# Antibody Fv against a DUF5615 domain-containing protein from Actinomycetes

The target was a DUF5615 domain-containing protein from Actinomycetes, and the binder was an antibody Fv made of one heavy-chain and one light-chain variable domain. None of these antibodies was made or tested: the structures and the binding effects described here are all computed predictions. Residues are numbered sequentially along each chain, not by an antibody scheme.

Target sequence: MSAERLLLDEMFSPQLAQALHDDGFDVRAVAGDPSLAAASDVDVATWAARDGRRVLTENVRDYVPLVSALEPPLRLLLTSSRRYPRSRRNPAPLLKALTDWLGAGVDRGPIEWLP

Starting design: VH: EVKLHQSGAELVNPGASVKISCKAPGYTFTSINTEWVKQRPGHGLEWIGEIFPLFGVTNYNEKFKDKATFTADTSSNTAYMQLSSLTSDDSAVYYCAKGFGRYWGQGTTVTVSS VL: DIELTQSPSSMYASLGERVTITCKASQDIDGDLNWFQQKPGKSPKTLIYHADNLLDGVPSRFSGSGSGQDYSLIISSLEFEDMGIYYCLQDDDAPYTFGGGTKLELK

Modelled complex:
Amino acid sequence: MSAERLLLDEMFSPQLAQALHDDGFDVRAVAGDPSLAAASDVDVATWAARDGRRVLTENVRDYVPLVSALEPPLRLLLTSSRRYPRSRRNPAPLLKALTDWLGAGVDRGPIEWLP
Amino acid sequence: EVKLHQSGAELVNPGASVKISCKAPGYTFTSINTEWVKQRPGHGLEWIGEIFPLFGVTNYNEKFKDKATFTADTSSNTAYMQLSSLTSDDSAVYYCAKGFGRYWGQGTTVTVSS
Amino acid sequence: DIELTQSPSSMYASLGERVTITCKASQDIDGDLNWFQQKPGKSPKTLIYHADNLLDGVPSRFSGSGSGQDYSLIISSLEFEDMGIYYCLQDDDAPYTFGGGTKLELK
Repeated sequence: MSAERLLLDEMFSPQLAQALHDDGFDVRAVAGDPSLAAASDVDVATWAARDGRRVLTENVRDYVPLVSALEPPLRLLLTSSRRYPRSRRNPAPLLKALTDWLGAGVDRGPIEWLP
Repeated sequence: EVKLHQSGAELVNPGASVKISCKAPGYTFTSINTEWVKQRPGHGLEWIGEIFPLFGVTNYNEKFKDKATFTADTSSNTAYMQLSSLTSDDSAVYYCAKGFGRYWGQGTTVTVSS
Repeated sequence: DIELTQSPSSMYASLGERVTITCKASQDIDGDLNWFQQKPGKSPKTLIYHADNLLDGVPSRFSGSGSGQDYSLIISSLEFEDMGIYYCLQDDDAPYTFGGGTKLELK
């Protein structure tokens, strides 16, 4: 079982977080959290870093600079919709990739790509 | 470890239908995919398809799209596969799996009589 | 459909022996290869997912390796309980497909 705790940025559906949670992983979504509704990327990153959560995002441009800019440092899991579509009509690729990633339980750096 | 519970063996006539159930003990399964697999002696294993109940999505192997129908009942944490228009080629052991293969059922033997 | 060619189809090995089973895919499957074991009259048991990740509760003598089209399951020191049939399964592209199996028997 992975020690990783994820926060899905606002682009990811709350159903994705629910599915992973039901499979025993500690995953939350910005989209499904009223306290994070309308939060800026900096606010999301700050909250995640302080709560010990790695942020899943496609937004390299806005999130990567925050990794060393925050205390405690931000941790990221990067992906793209080209490789893993976010569509609720095709959940298998992304859900499988995240399940595999979270289940592996290996040492990870501050910036990782979803393989 | 944790095993999924499938409904019992079926002996059925050609042309009939059968519905196989798959339930996880003590888990909420509605968010986890359920996959279905056919095993016949001498024919190996064949993936029939999968259902993602939380997303309302089913994916069928084209070979089985006119044979199998997947449903799920979220209130009872049970997934179902119905096989229709049964022939002797449908005699097999059928397995369900959940969580991308993390949990497997015990199998359900379907025998289509002559 | 992606074809998986498992080798060997069957083998005999002694207790304590290192066993290697291979699975070759007809195209690059990006590490989306799983290994499972099935004992006679029993349900399948997944051992390895995504090429080299050991499922919780699987003995550490099992390991997986490979990338692209070529994958291996390794048992570092064979034990009596490891008898059975081993299958690879690709879940890169639907329809998902299985290898033909490798029957492992003790000498």

In the starting model, the heavy chain supplied most of the nonpolar surface. Heavy-chain Phe52, Phe55 and Val57 gathered around target Pro91, with Phe52 also reaching target Ala92 and Leu95. Heavy-chain Leu54 lay against target Gln18 and Ala19, and heavy-chain Phe100 covered target Leu95, Lys96 and Thr99. Heavy-chain Arg102 paired with target Asp23.

The light chain was more polar. Its Asp30 formed a salt bridge with target Arg83, while Asp32 and Asp91 both did so with target Lys96. Light-chain Tyr49 and His50 sat beside target Asp100. This design was the first parent sequence; each mutant below is compared with the parent sequence of its moment.

## 1. Heavy-chain R102N

This substitution replaced a long, positively charged side chain in CDR-H3 with a short, neutral one. Arg102 had formed a salt bridge with target Asp23 and a side-chain hydrogen bond to that residue's backbone.

The mutant was strongly disfavored by the calculation, and the parent sequence was kept. No reliable docked arrangement emerged, so Asn102 has no contacts to describe. A likely reason is charge: asparagine is polar but cannot form a salt bridge with an aspartate.

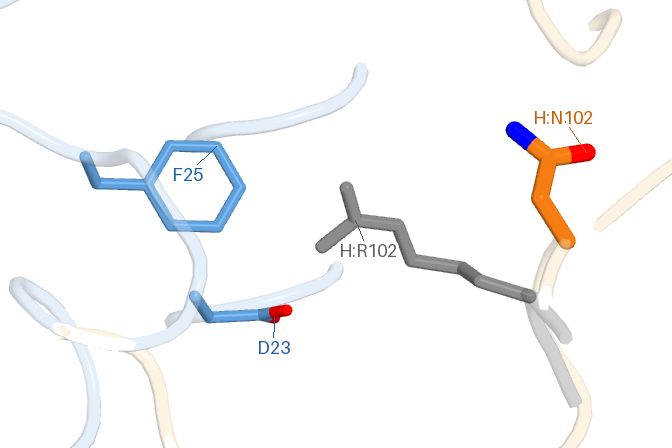
Heavy-chain R102N laid onto the earlier design's pose, with the old side chain in gray, the new one in orange, and target Asp23 and Phe25 in blue. Throughout, dashed lines are the polar contacts of just the one model drawn; the text goes by what most predictions agree on, which may be fewer bonds.

## 2. Light-chain Y49F

Light-chain Tyr49 is a framework residue that nonetheless touched the target. Its ring rested against target Asp100 and Gly103, and its side chain hydrogen-bonded to the backbone of Gly103 and Ala104. The substitution removed only the hydroxyl group.

Predicted affinity increased, and the mutant became the parent sequence. Phe49 kept the contacts with Asp100 and Gly103 but lost both hydrogen bonds. One inference is that the ring mattered more than the hydroxyl, whose hydrogen bonds may not have repaid the cost of burying a polar group.

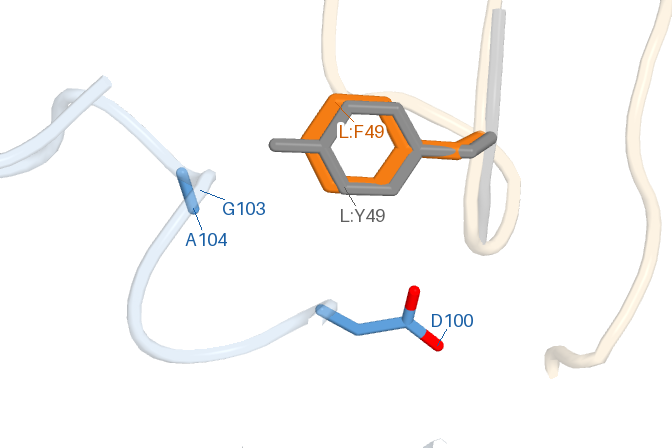
Light-chain Y49F beside target Asp100, Gly103 and Ala104.

## 3. Heavy-chain G99L

Heavy-chain Gly99, in CDR-H3, had no side chain and only grazed target Asp23. Leucine offered a bulky nonpolar group in its place, close to target Phe25 and Thr99.

The calculation strongly disfavored this mutant, so the parent sequence did not change. The model gave no trustworthy placement against the target. Leucine is much larger than glycine and also restricts the backbone more, so the loop may not have accommodated it in this context.

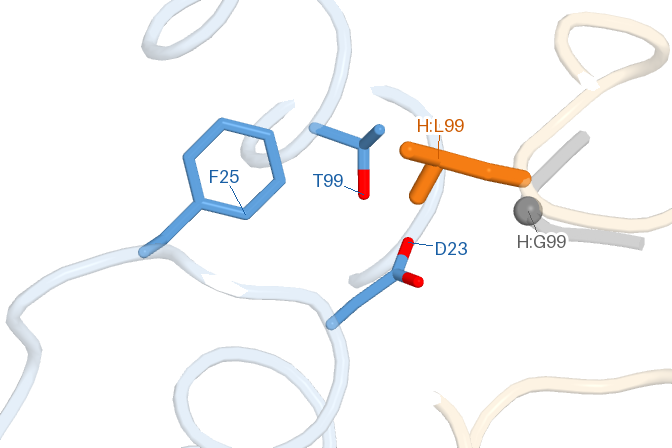
Heavy-chain G99L laid onto the earlier design's pose, with target Asp23, Phe25 and Thr99.

## 4. Heavy-chain G99L with heavy-chain G101A

Here the same leucine was paired with a second CDR-H3 substitution, G101A. In the parent sequence, Gly99 only skimmed target Asp23, and Gly101 had no lasting contact with the target.

Together, the two substitutions were favored by the calculation, and the double mutant became the parent sequence. Leu99 now lay against target Phe25 and Thr99, while Ala101 still made no steady contact. Elsewhere, heavy-chain Arg102 gained a salt bridge with target Asp100, and light-chain Asp32 gained contact with the side of target Lys96. Since G99L alone had fared badly, the gain belonged to the pair. Alanine is less flexible than glycine and may have helped the loop hold a suitable shape, but G101A was never tried alone.

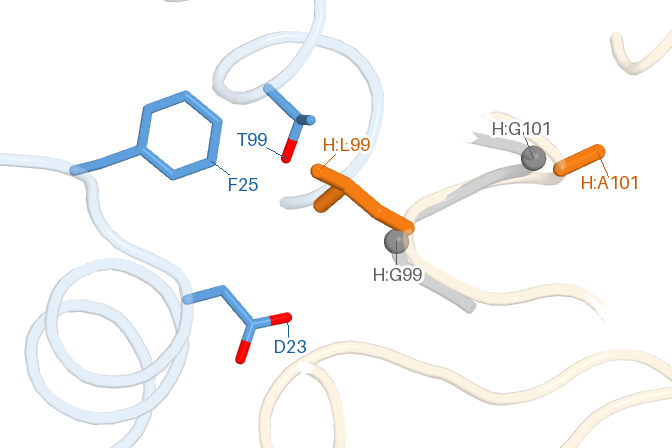
Heavy-chain G99L and G101A, with target Asp23, Phe25 and Thr99.

## 5. Heavy-chain F29L with heavy-chain I32R

Both substitutions fell in CDR-H1. Phe29 touched target Asp23, while Ile32 sat among target Ala19, Leu20, Asp23, Phe25 and Leu95. The first exchanged one nonpolar side chain for a smaller one; the second introduced a positive charge.

Predicted affinity decreased sharply, leaving the parent sequence in place. Leu29 still touched Asp23. Arg32 formed a salt bridge with Asp23 and hydrogen-bonded to the backbone of Asp22, but it gave up Leu20, Phe25 and Leu95. Contacts made by heavy-chain Ser31, Phe55 and Leu99 were also lost. The new charge pairing probably did not repay the lost nonpolar contact, though the two substitutions cannot be separated.

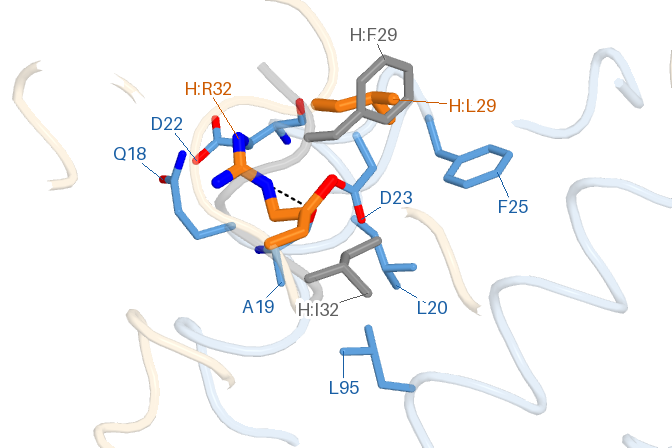
Heavy-chain I32R and F29L near target Gln18, Ala19, Leu20, Asp22, Asp23, Phe25 and Leu95.

## 6. Heavy-chain F100Y

Heavy-chain Phe100, near the tip of CDR-H3, covered target Leu95, Lys96 and Thr99. This substitution added a single hydroxyl group to its ring.

The change was strongly disfavored by the calculation, and the parent sequence stayed as it was. Tyr100 kept all three neighbors and even gained a side-chain hydrogen bond to the backbone of Lys96, but heavy-chain Leu99 lost its contact with target Phe25. The hydroxyl may have cost more to bury than its hydrogen bond returned. The contacts alone do not account for so large a drop.

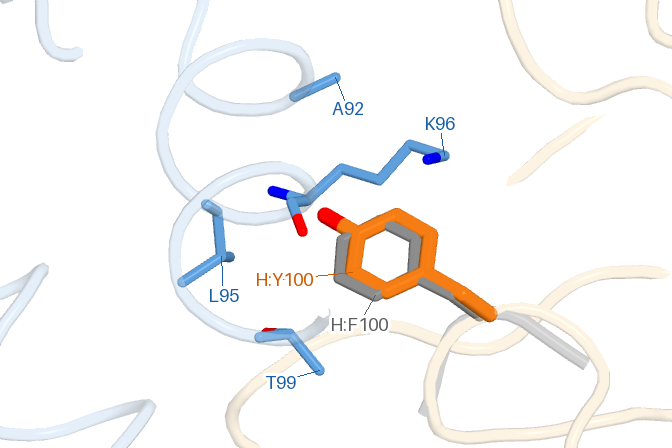
Heavy-chain F100Y against target Ala92, Leu95, Lys96 and Thr99.

## 7. Heavy-chain F55L with light-chain F49Y

Heavy-chain Phe55, in CDR-H2, touched target Gln15, Arg88, Pro91 and Leu95. Light-chain Phe49 rested on target Asp100 and Gly103. One substitution shrank an aromatic side chain to leucine; the other restored the tyrosine of the starting design.

A large decrease in predicted affinity followed, and the parent sequence was retained. Leu55 kept Gln15 and Pro91 but lost Arg88 and Leu95. Tyr49 kept its neighbors and regained a hydrogen bond to the backbone of Gly103. The smaller side chain at position 55 plausibly covered too little of the target, and the return to Tyr49 ran against the earlier preference for phenylalanine. Their shares of the loss remain unknown.

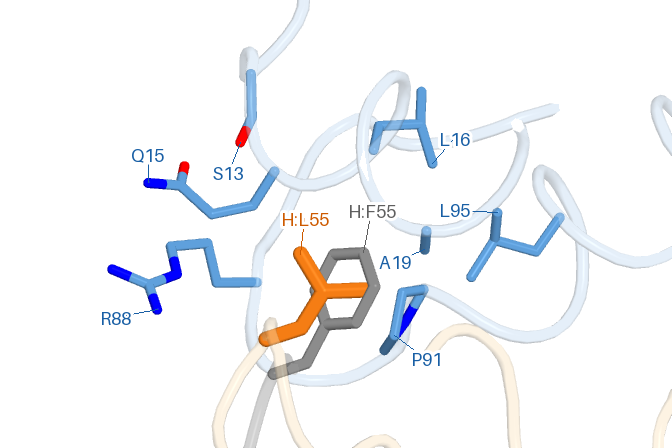
Heavy-chain F55L near target Ser13, Gln15, Leu16, Ala19, Arg88, Pro91 and Leu95.

## 8. Light-chain L33I

Light-chain Leu33 belongs to CDR-L1 but made no steady contact with the target. Isoleucine is a nonpolar side chain of the same size with a different branching pattern.

The calculation was essentially neutral, and the parent sequence was not replaced. Ile33 made no steady target contact either. Such a conservative exchange away from the target would be expected to have little effect.

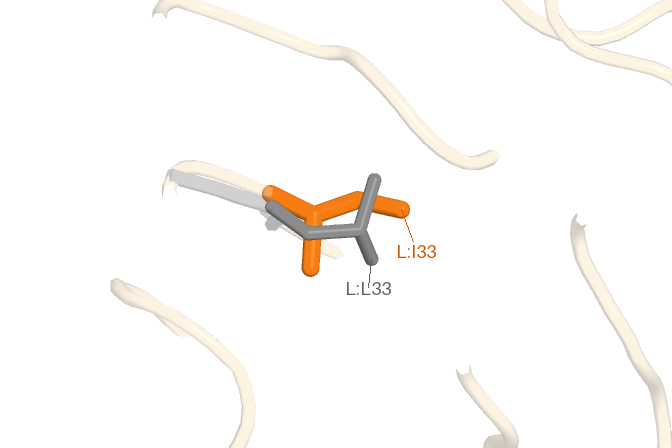
Light-chain L33I, with no target residue close enough to be drawn.

## 9. Heavy-chain F52L with light-chain D56Y

Heavy-chain Phe52 lay across target Pro91, Ala92 and Leu95. Light-chain Asp56, in CDR-L2, hydrogen-bonded through its side chain to the backbone of target Met1. The mutant changed both, one on each chain.

It was strongly disfavored by the calculation, so the parent sequence carried on unchanged. Leu52 touched only Ala92, and Tyr56 had no lasting target contact. Heavy-chain Asn59 gained a hydrogen bond to target Asn90, but Phe55 lost Arg88 and Val57 lost Arg89. Leucine's smaller, non-aromatic side chain may have left this nonpolar patch poorly covered, although the mutant does not show how much D56Y contributed.

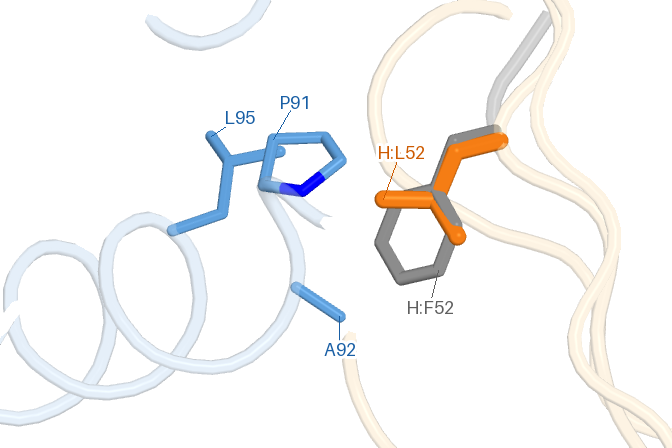
Heavy-chain F52L beside target Pro91, Ala92 and Leu95.

## 10. Light-chain Y96W

Light-chain Tyr96, in CDR-L3, had no steady contact with the target. The substitution gave this position a larger aromatic side chain.

Predicted affinity increased, and the mutant became the parent sequence. Trp96 did not touch the target either; the differences appeared in CDR-H1 of the heavy chain. Thr30 gained hydrogen bonds to the backbone of target Asp22, through both its own backbone and its side chain, and Ser31 gained one to Asp23. Ile32 meanwhile lost Ala19, Leu20 and Asp23. The effect was presumably indirect, but the contacts do not show how it arose.

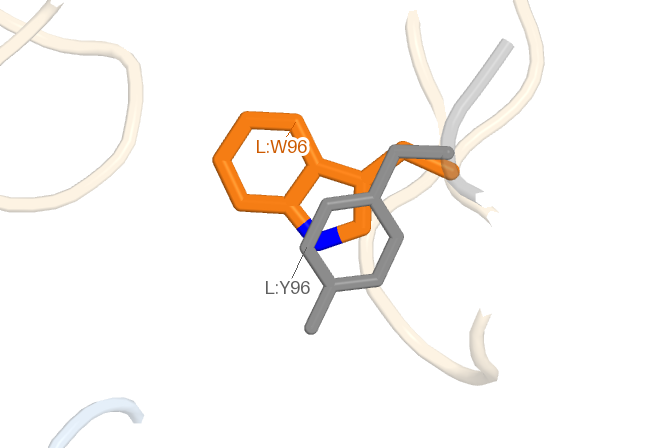
Light-chain Y96W, with no target residue close enough to be drawn.

## 11. Heavy-chain V57A

Heavy-chain Val57, in CDR-H2, touched target Arg89 and Pro91. Alanine kept the nonpolar character but shortened the side chain.

Predicted affinity decreased by a wide margin, and the parent sequence was kept. Ala57 still met Pro91 but no longer reached Arg89. Heavy-chain Leu54 gained a backbone hydrogen bond to Arg88, whereas Thr30 lost its hydrogen bonds with Asp22 and Arg102 lost its bond to the Thr99 backbone. The simplest inference is that alanine was too small to cover this spot.

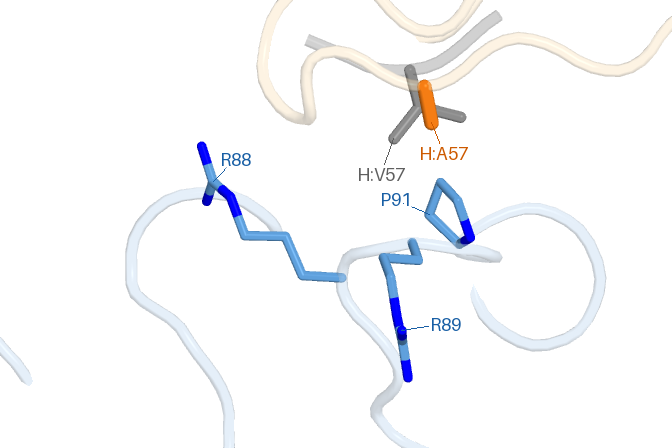
Heavy-chain V57A near target Arg88, Arg89 and Pro91.

## 12. Heavy-chain R102G

In the parent sequence, heavy-chain Arg102 formed a salt bridge with target Asp100, lay against Thr99 and hydrogen-bonded to the Thr99 backbone. Glycine removed the whole side chain.

The calculation strongly disfavored the mutant, and the parent sequence stood. No dependable docked model was obtained, so no new contacts can be listed. Glycine offers neither positive charge nor side-chain reach, which probably explains much of the loss.

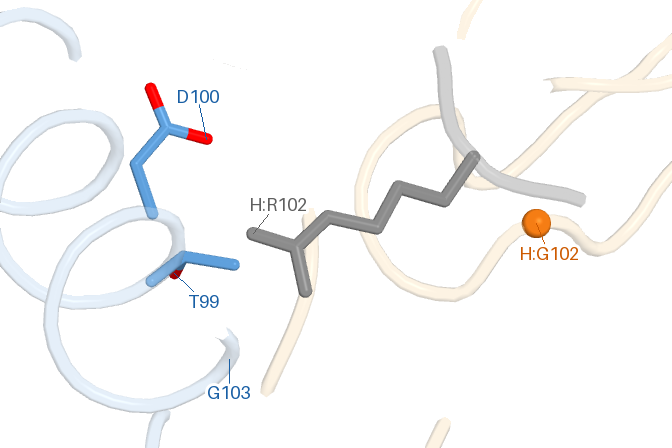
Heavy-chain R102G laid onto the earlier design's pose, with target Thr99, Asp100 and Gly103.

## 13. Heavy-chain F52M with heavy-chain R102E

This mutant replaced Phe52, which covered target Pro91, Ala92 and Leu95, with flexible, non-aromatic methionine. It also reversed the charge at position 102, where arginine had bridged to target Asp100 and contacted Thr99.

The pair was strongly disfavored by the calculation, and the parent sequence was unchanged. Neither new residue could be placed with confidence against the target. Glutamate would be expected to repel the nearby Asp100, but the share due to F52M cannot be isolated.

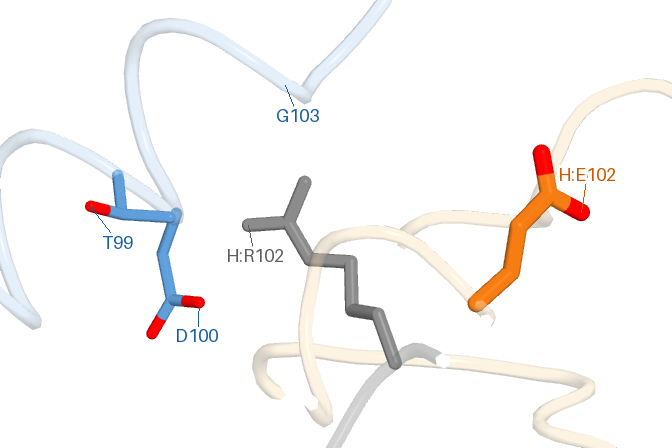
Heavy-chain R102E laid onto the earlier design's pose, with target Thr99, Asp100 and Gly103.

## 14. Heavy-chain L99R

Heavy-chain Leu99 touched target Asp23, Phe25 and Thr99. Arginine put a positive charge next to Asp23.

Predicted affinity fell heavily, and the parent sequence remained. Arg99 did form a salt bridge with Asp23 and a hydrogen bond to its backbone, while keeping Phe25 and Thr99. In CDR-H1, Ser31 and Ile32 gained some contacts, but Thr30 lost its hydrogen bonds with Asp22. Burying a charge beside Phe25 may have cost more than the salt bridge returned.

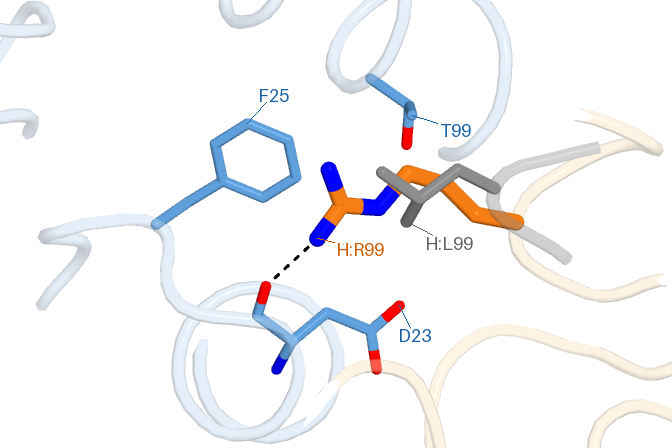
Heavy-chain L99R against target Asp23, Phe25 and Thr99.

## 15. Heavy-chain L99I

The same leucine, with the same three target neighbors, was exchanged for isoleucine, another nonpolar side chain of equal size.

Predicted affinity was nearly unchanged, and the parent sequence was kept. Ile99 held on to Asp23 and Phe25 but lost Thr99. Similar size and polarity probably explain the similar result.

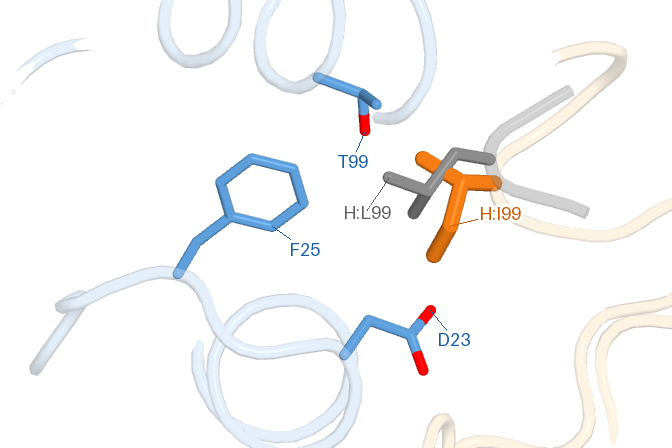
Heavy-chain L99I with target Asp23, Phe25 and Thr99.

## The final design

The overall best was the mutant carrying light-chain Y49F, heavy-chain G99L and G101A, and light-chain Y96W. The calculation favored it strongly over the starting design, and its modelled interface was confident.

Final design: VH: EVKLHQSGAELVNPGASVKISCKAPGYTFTSINTEWVKQRPGHGLEWIGEIFPLFGVTNYNEKFKDKATFTADTSSNTAYMQLSSLTSDDSAVYYCAKLFARYWGQGTTVTVSS VL: DIELTQSPSSMYASLGERVTITCKASQDIDGDLNWFQQKPGKSPKTLIFHADNLLDGVPSRFSGSGSGQDYSLIISSLEFEDMGIYYCLQDDDAPWTFGGGTKLELK

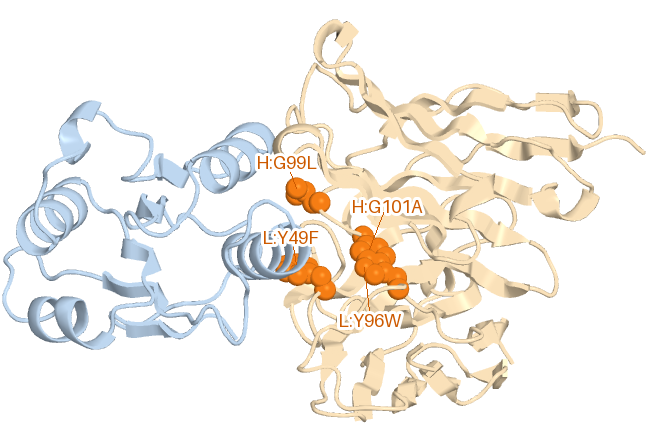
The whole final complex, with the target in pale blue, the binder in pale orange, and the side chains that differ from the start as orange spheres.

## What this target wants from a binder

The predictions favored a broad nonpolar surface on the heavy chain, framed by a few well-placed charges. Phe100 should stay phenylalanine against target Leu95, Lys96 and Thr99, since even an added hydroxyl was costly. Val57 should not shrink to alanine. Phe52 and Phe55 appeared to need their aromatic bulk around Pro91 and Leu95, though their replacements were only tried alongside other substitutions.

Position 99 suited leucine or isoleucine near Phe25, but not arginine, and leucine was favored only once G101A was present. Ile32 is best left nonpolar, with the caution that I32R was tested only together with F29L. Arg102 should keep its positive charge near the target's aspartates: asparagine and glycine each failed alone in the calculation, and glutamate did so alongside F52M.

On the light chain, phenylalanine was preferred over tyrosine at position 49, and tryptophan over tyrosine at position 96, even though the latter made no direct contact. The acidic residues Asp30, Asp32 and Asp91 complement target Arg83 and Lys96 and seem worth keeping, although none was tested by substitution. In general, the predictions warn against trading nonpolar contact for a new salt bridge or hydrogen bond: an added polar contact did not ensure a gain in predicted affinity.